Nanobody mutants against a short chain dehydrogenase

A glutamate projects from a helix of the target, a short chain dehydrogenase from Leotiomyceta, and forms a salt bridge with the starting nanobody. The surrounding site is mostly helical, mixing small hydrophobic side chains with polar ones. All structures and binding outcomes here are computed, not measured.

Target: MSGVSNPPTVLITGAAGGLGRVLATAFLSQGANVAVCDINDDRLTETSNLWAEQYSGKFSVHKTDVSSLSDTECLIRSVTEKFGRLDILINNAAVLDKFDSAGTCSLEIWNNTLRVNLTGAFICTKVAVNTMQAQIPPGGSIINIGSNASVLGVSAGLAYTVSKHGILALTRSTAAFYLEHDITCMMLQLGALQSTNMQDTMADGVNLEGLGMIEKYMPRFKPGFSDVPLADVAKFCVMLMYRDLAKTLNGAAVPLNRNWPAGI

Starting nanobody: QVQLVESGGGLVQAEGSLRLSCLVSGDGFDIATLGWYRQAPGKQREFVARIDLLDVTDYADSVRGRFTISKDNSKKTLYLQMGSLQPEDTAVYYCRLTGYGDYWGQGTQVTVSS

A model of the two together, with the target as the first chain:
């Protein structure tokens, strides 16, 4: 990457497919060293094979349960051993719920959604900030993948909505506590993402009444106009390799949603 | 299901120019690395040019400065503008989509006469 004497090291969770793989590929395109983790070994192997010809020596893939502290400690240790430091963490790993309301959401779905989306992001953040403080020179940045559901009550089911509101809080708290440690934290508030055949994580057993409530906001949804290309999210994220921009965005929740749903 | 269809090949005199197109159907165009490869008679397929999701381009040394790769996301079409063509550029040209699967077109023949 032009103008960077040492390439930054980026870790992206949930990155063996979907948005995470697109983000990882964009950082590789910009000359970064990129580590990705996921729970799906087959998809990690596929990802490694896709990058092998062009990005040999610039990436690593890791099977990791982000909700496990010991897994995450091993992950970040492996990343720093291979690439020398951690400069950017992207908390992208997440699961959708079943579009349930409070009365219909099972404790199993509630616990699993919070475990992955919120506790996992907290654990990765915890290990990352301690690593970033200890490395030489210290510092780094964290990009949290949030949602319209981080600020709205009806763009997703209850458990997902609570977890993404929690990501906003995690972002703000981390930005505040680490201001003087040269560690920044910001959240992307994503809208609907364009389909790319990477949506194989859509859960079976969707609550149709809950989905119907969400669909009430869809009268203004226009495919191709309201939905966000994954490449646009990637373009935004790679700009945060500029440390001064990352500092300017510290603590921010930035909408990337093409103004949909507008007027809620 | 991703399909790639090349067009624009043909016979051209040395020092001439030609523009190849590759129409992509299916998903993944805007997030992929898109490229051109070529295979001359009796030789192995070789890299020519590529463009990625951030419009970063790369070229084989043999074509740098003479060929320009570009794409149009709205038309899902990859282009190769070939200038200052030489007989050594004679080959079947293939487009390739990678980074979200690995897909190849059927190829289009380019023949450069002296």
């Amino acid at each position: 990457m032009s103008g960077v004497s040492n390439p930054p090291t980026v870790l992206i969770t949930g990155a063996a497919g979907g948005l995470g793989r697109v983000l990882a590929t964009a950082f590789l395109s910009q000359g970064a060293n990129v580590a990705v983790c996921d729970i799906n070994d087959d998809r990690l192997t596929e990802t490694s094979n896709l990058w092998a010809e062009q990005y040999s020596g610039k990436f690593s893939v890791h099977k990791t349960d982000v909700s496990s502290l010991s897994d995450t400690e091993c992950l970040i240790r492996s990343v720093t051993e291979k690439f020398g430091r951690l400069d950017i963490l992207i908390n992208n790993a997440a699961v959708l719920d079943k579009f349930d309301s409070a009365g219909t959401c099972s404790l199993e779905i509630w616990n699993n959604t919070l475990r992955v989306n919120l506790t996992g992001a907290f654990i990765c953040t915890k290990v990352a900030v301690n690593t970033m403080q200890a490395q030489i020179p210290p510092g780094g940045s964290i990009i949290n993948i949030g949602s319209n559901a981080s600020v709205l009550g009806v763009s997703a089911g209850l458990a997902y909505t609570v977890s993404k509101h929690g990501i906003l809080a995690l972002t703000r708290s981390t930005a505040a506590f680490y201001l003087e440690h040269d560690i920044t934290c910001m959240m992307l508030q994503l809208g609907a993402l364009q389909s790319t055949n990477m949506q194989d994580t859509m859960a079976d057993g969707v609550n149709l009444e809950g989905l119907g409530m969400i669909e009430k906001y869809m009268p203004r949804f226009k495919p191709g106009f309201s939905d966000v290309p994954l490449a646009d999210v990637a373009k935004f994220c790679v700009m945060l390799m500029y440390r001064d921009l990352a500092k300017t965005l510290n603590g921010a929740a930035v909408p990337l949603n093409r103004n949909w749903p507008a007027g809620i | 299901q991703v399909q790639l269809v090349e067009s624009g090949g043909g016979l051209v005199q040395a020092e001439g120019s030609l523009r190849l197109s590759c129409l992509v159907s299916g998903d993944g165009f805007d997030i992929a690395t898109l490229g051109w490869y070529r295979q001359a008679p009796g030789k192995q397929r070789e890299f020519v040019a590529r463009i990625d999701l951030l419009d970063v381009t790369d070229y084989a040394d043999s074509v740098r400065g003479r060929f320009t790769i570009s794409k149009d996301n709205s038309k899902k079409t990859l282009y190769l503008q070939m200038g200052s063509l030489q007989p050594e550029d004679t080959a079947v040209y293939y487009c390739r989509l990678t980074g979200y699967g690995d897909y190849w077109g059927q190829g289009t023949q380019v023949t450069v006469s002296s």

Numbering is sequential along each chain, not an antibody scheme. Mutations are always in the binder, and each mutant is built on and compared with the reference, the best design so far.

The CDR3 pair Y100S and G101S underperforms the start by a wide margin in silico. Binder Tyr100 had packed against target Thr196, Asn197 and Met198 and hydrogen-bonded to the Asn197 backbone, while Gly101 only grazed target Leu50. The mutant has no reliable pose, possibly because serine cannot match the tyrosine's reach.

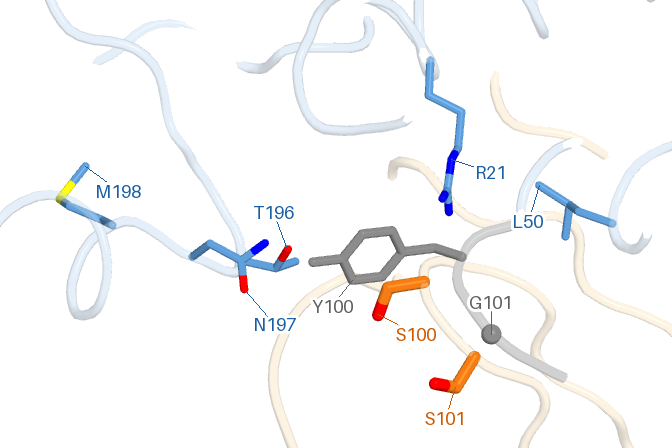
Y100S and G101S near target Leu50, Thr196, Asn197 and Met198, with old side chains gray, new ones orange and target residues blue. Here and below, any dashes link polar atoms that lie close in one sampled model; the description keeps to bonds found in a majority of the models.

G101S alone outperforms the start in silico and becomes the reference. Serine, like glycine, only grazes target Leu50, but binder Tyr100 trades its Asn197 hydrogen bond for a backbone one to target Arg21 and now lies against Gly18. Serine may favor a different loop shape. This also implicates Y100S in the previous loss.

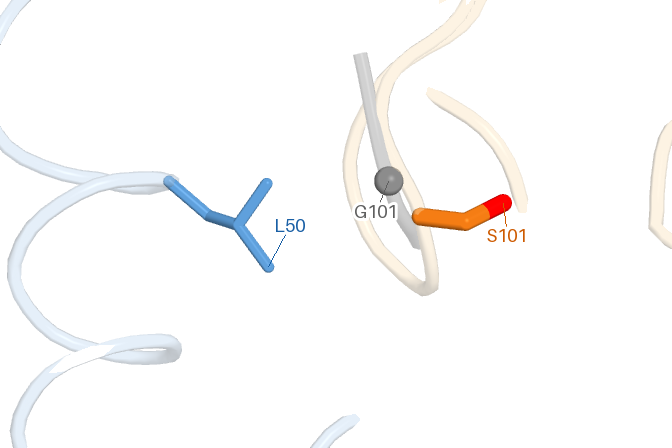
G101S beside target Leu50.

Combining D52T in CDR2 with R96N, T98I and G99Q in CDR3 underperforms badly in silico. Binder Asp52 had hydrogen-bonded to target Ser29 and Arg96 had paired with Glu53, while positions 98 and 99 made only glancing contact. No dependable pose remains. Neutral asparagine cannot keep the salt bridge, but any of the mutations could contribute.

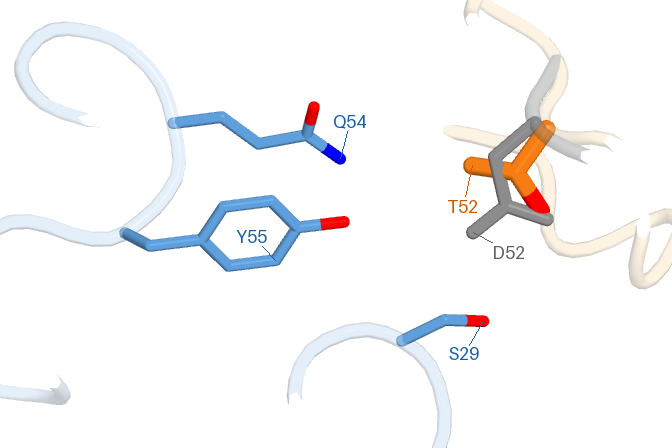
D52T, overlaid on the earlier pose, near target Ser29, Gln54 and Tyr55.

With G99L in CDR3, the mutant falls far below the reference in silico. The glycine had brushed target Arg21 and Leu50, and with leucine the binder cannot be placed with confidence. A large side chain probably does not fit here.

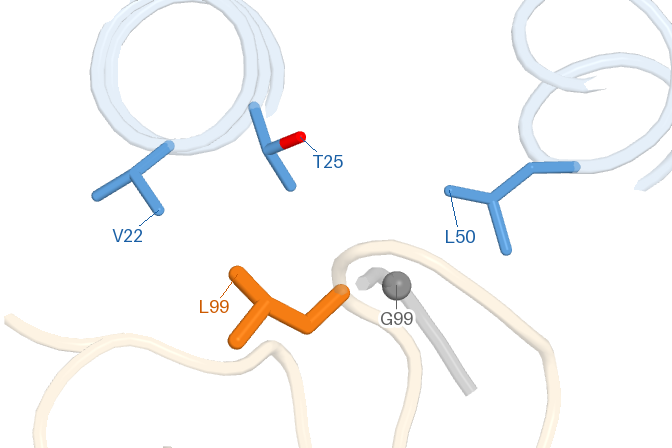
G99L near target Val22, Thr25 and Leu50.

L53F in CDR2, together with T98V, Y100F and D102S in CDR3, also underperforms severely in silico. Binder Leu53 had rested on target Thr25 and Ala26, Tyr100 had hydrogen-bonded to the Gly18 backbone, and Thr98 and Asp102 had skimmed Leu50. The pose becomes uncertain. Crowding at 53 and loss of the tyrosine hydroxyl are both plausible causes.

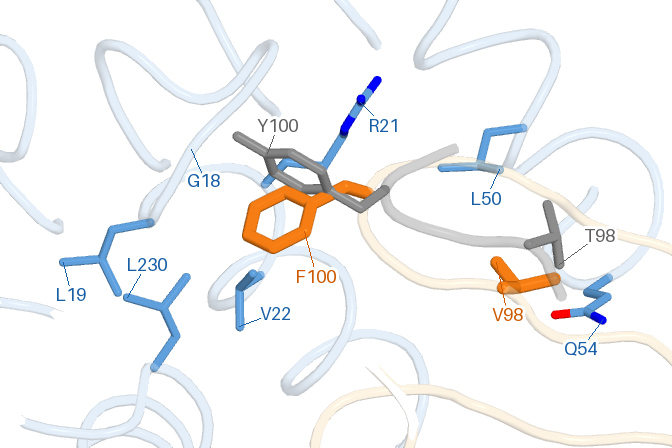
Y100F and T98V near target Gly18, Arg21, Val22 and Leu50.

I31Y in CDR1, with T98I, G99A and Y100M in CDR3, outperforms in silico, and all four carry forward. Tyr31 keeps the packing on target Val22 and extends to Leu230. Ile98 packs against target Leu50, which threonine had only skimmed, and binder Asp102 now does too. Ala99 gains a backbone hydrogen bond to target Arg21. Met100 retains its own, and still packs on Gly18, though without tyrosine's hydrogen bond there. Fuller hydrophobic coverage may explain the gain, but no single mutation can be credited.

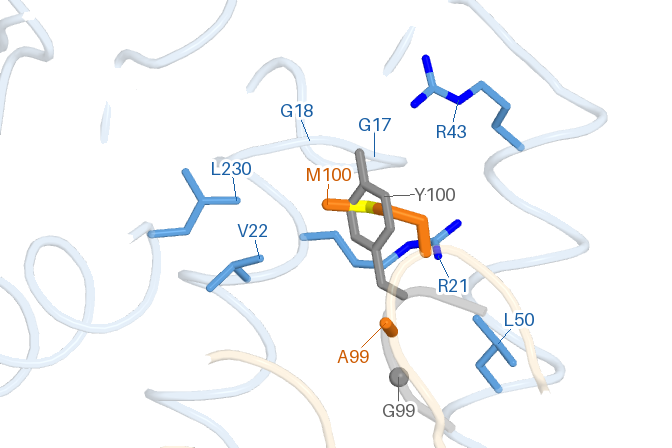
Y100M and G99A near target Gly18, Arg21, Val22 and Leu50.

L53I in CDR2 and M100L in CDR3 together underperform heavily in silico. Binder Leu53 had covered target Thr25, Ala26 and Ala231, and Met100 had lain on Gly18. No credible pose survives. Both swaps stay hydrophobic but alter branching, so shape may matter at one or both positions.

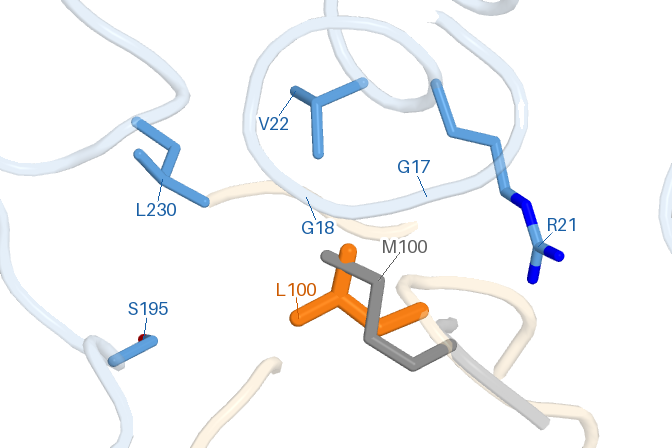
M100L near target Gly18, Arg21 and Val22.

Y31F in CDR1 is enough to make the design underperform sharply in silico. The tyrosine had packed on target Val22 and Leu230, and without its hydroxyl the pose is unreliable. The contacts do not explain this: the hydroxyl had no evident hydrogen bond, and isoleucine supported a pose earlier.

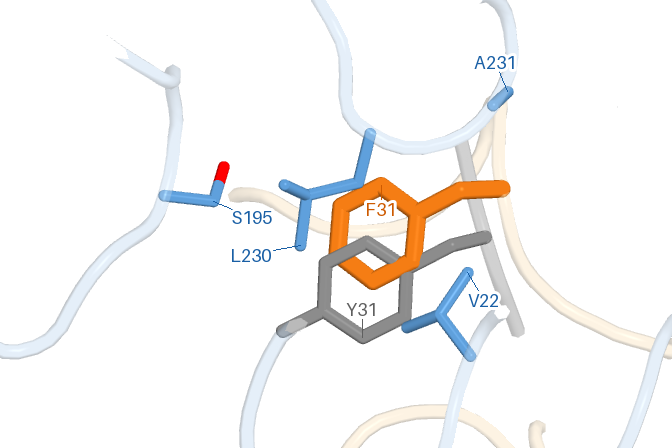
Y31F near target Val22, Ser195 and Leu230.

The CDR3 reversion S101G performs on a par with the reference in silico. Either residue only brushes target Arg21 and Leu50, so serine's earlier advantage seems to depend on the surrounding loop. Ser101 stays.

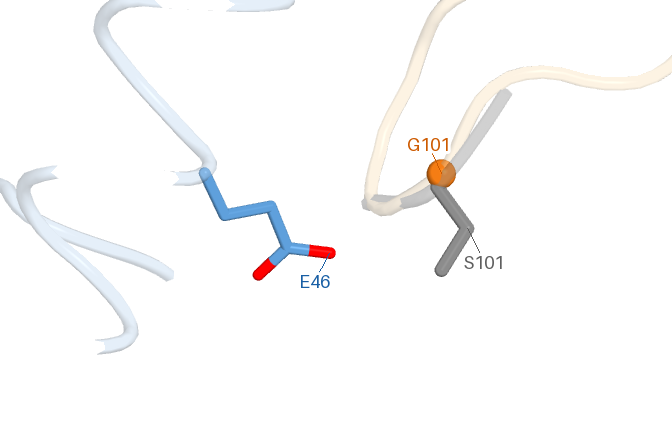
S101G near target Glu46.

A mutant with G28R and Y31F in CDR1, L54I in CDR2 and S101Q in CDR3 underperforms by a long way in silico. Binder Leu54 had nestled among target Ala26, Gln30, Lys235 and Val238, whereas positions 28 and 101 had little or no contact. The pose is again doubtful, but Y31F does that alone, so little is learned about the others.

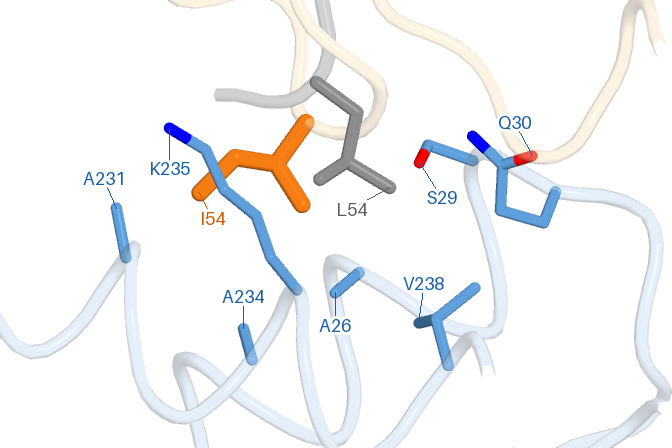
L54I among target Ala26, Gln30, Lys235 and Val238.

Pairing R50Q in CDR2 with S101R in CDR3 leaves the mutant far behind in silico. Binder Arg50 had formed a salt bridge with target Glu53 and packed on Gln54, and Ser101 had lightly touched Arg21 and Leu50. No firm pose emerges. Removing a positive charge beside the glutamate could hurt, as could adding one near target Arg21.

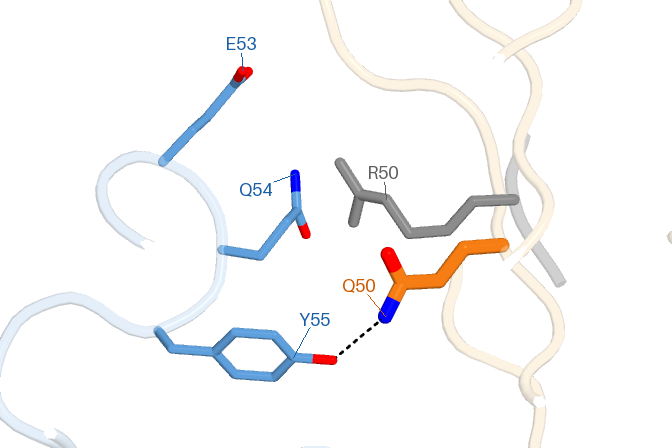
R50Q near target Glu53, Gln54 and Tyr55.

L54G in CDR2, joined by R96S, I98T and M100K in CDR3, greatly underperforms in silico. Glycine removes the side chain that reached target Val238, serine cannot form the salt bridge to Glu53, threonine offers Leu50 less hydrophobic surface, and lysine brings positive charge toward Arg21. No convincing pose is found, and these possible causes cannot be separated.

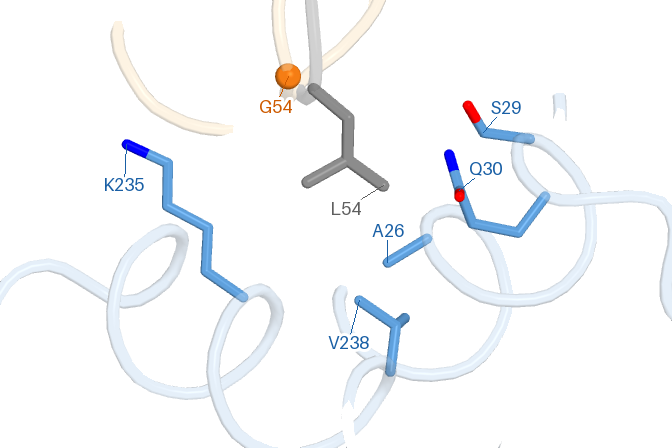
L54G, overlaid on the earlier pose, near target Ala26, Gln30, Lys235 and Val238.

M100N in CDR3 roughly matches the reference in silico and is not retained. Asparagine gives up the packing on target Gly18 but keeps the backbone hydrogen bond to Arg21, suggesting that the main chain matters more here than hydrophobic contact.

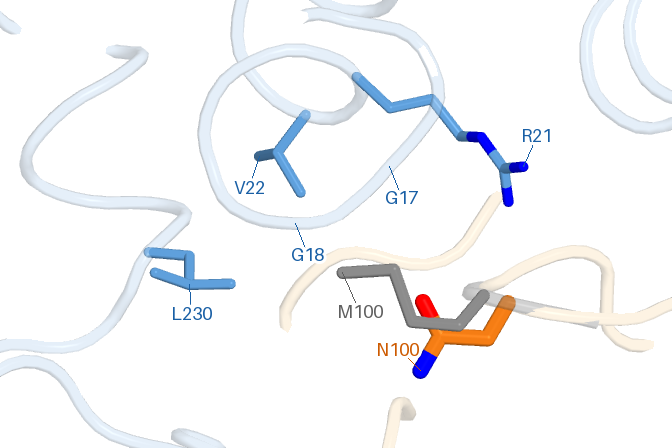
M100N near target Gly18, Arg21 and Val22.

D30P in CDR1, R50H and L53H in CDR2 and R96E in CDR3 underperform drastically as a set in silico. Binder Asp30 had skirted target Pro229, Leu230 and Ala231, Leu53 had packed around Ala26, and both arginines had paired with Glu53. The mutant has no trustworthy pose. Glutamate at 96 would be expected to repel Glu53, though its effect is not isolated.

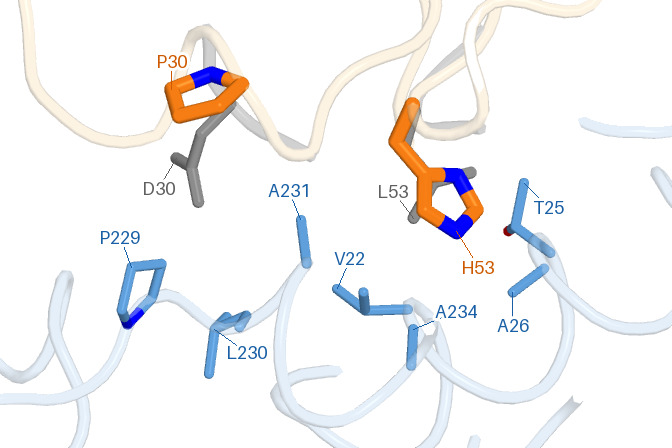
L53H and D30P, overlaid on the earlier pose, near target Thr25, Ala26, Leu230 and Ala231.

With G28Q in CDR1 and M100D in CDR3, the design outperforms in silico and becomes the reference. Gln28, like glycine, makes no lasting contact, but neighboring Asp27 gains a backbone hydrogen bond to target Ser195. Asp100 keeps the backbone bond to target Arg21, while the packing of position 100 on Gly18 and of binder Asp102 on Leu50 is lost. A negative charge may suit the nearby arginine, although no salt bridge appears, or the gain may come from CDR1 settling differently.

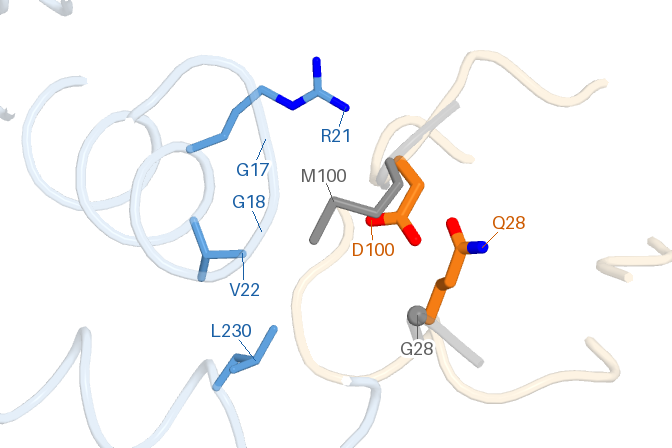
M100D and G28Q near target Gly18, Arg21, Val22 and Leu230.

Y31I in CDR1, with I98V, D100F and S101G in CDR3, underperforms in silico. Ile31 holds target Val22 but loses the tyrosine's packing on Ser195 and Leu230, and binder Asp27 also leaves Ser195. Val98 still packs on target Leu50, Gly101 only grazes it, and Phe100 adds packing on Gly18 and Val22 while keeping the Arg21 bond. That extra packing apparently does not offset the losses.

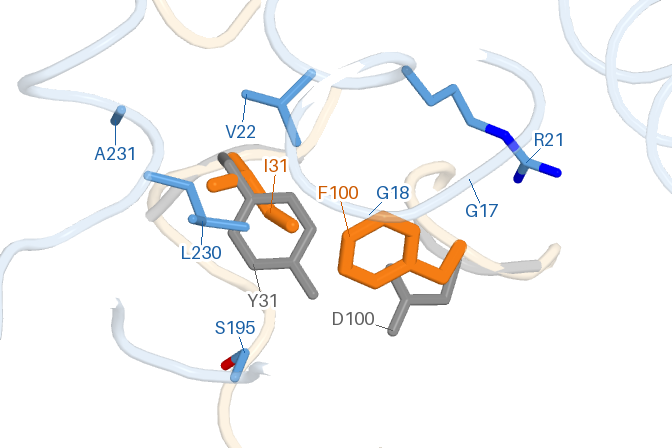
D100F and Y31I near target Gly18, Val22, Ser195 and Leu230.

R50H in CDR2 underperforms the reference in silico. Histidine keeps arginine's packing on target Gln54 and even adds a hydrogen bond to it, so the contacts do not account for the drop. Arginine's charge near Glu53 may help, even though this reference shows no salt bridge from position 50.

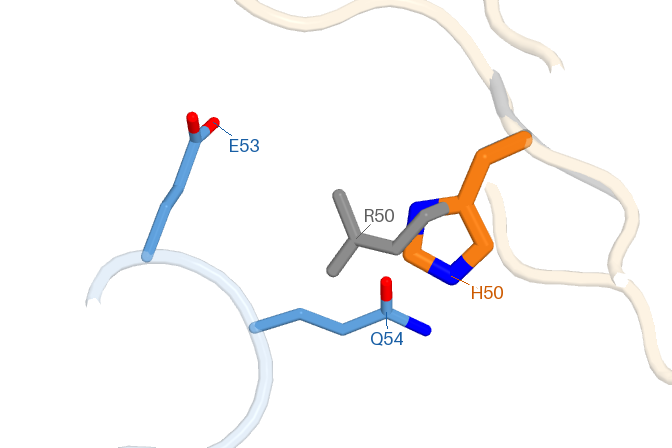
R50H beside target Glu53 and Gln54.

The best design overall carries G28Q, I31Y, T98I, G99A, Y100D and G101S. It far outperforms the start in silico, with a confidently predicted interface.

Final nanobody: QVQLVESGGGLVQAEGSLRLSCLVSGDQFDYATLGWYRQAPGKQREFVARIDLLDVTDYADSVRGRFTISKDNSKKTLYLQMGSLQPEDTAVYYCRLIADSDYWGQGTQVTVSS

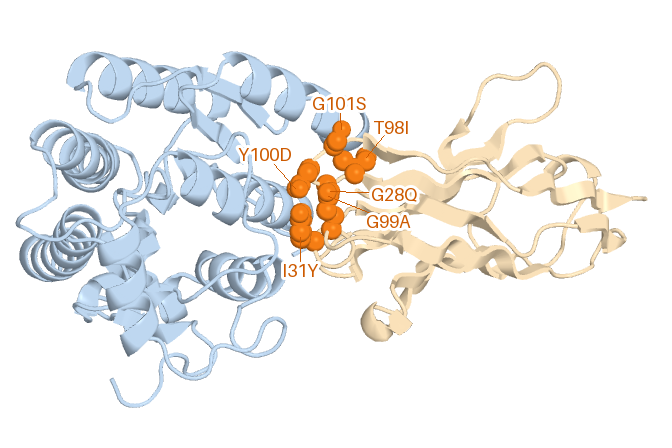
The final complex, with the target pale blue, the binder pale orange and side chains that differ from the start as orange spheres.

The predictions favor positive charge facing target Glu53, with binder Arg96 forming the salt bridge, framework Tyr37 adding a hydrogen bond and Arg50 lying on neighboring Gln54. They favor leucines at 53 and 54 over the patch of target Thr25, Ala26 and Val238, beside the hydrogen bond from binder Asp52 to target Ser29. Positions 52, 53, 54 and 96 were changed only in combinations, so their individual needs are inferred.

Elsewhere, the models prefer Tyr31 across target Val22, Ser195 and Leu230, the Asp27 backbone bonded to Ser195, and an aliphatic residue at 98 against Leu50. Position 100 presents its backbone to target Arg21 and accepts varied side chains, with aspartate in the best design. Small residues suit 99 and 101. The clearest changes to avoid, each predicted to hurt on its own, are leucine at 99, phenylalanine at 31 and histidine at 50.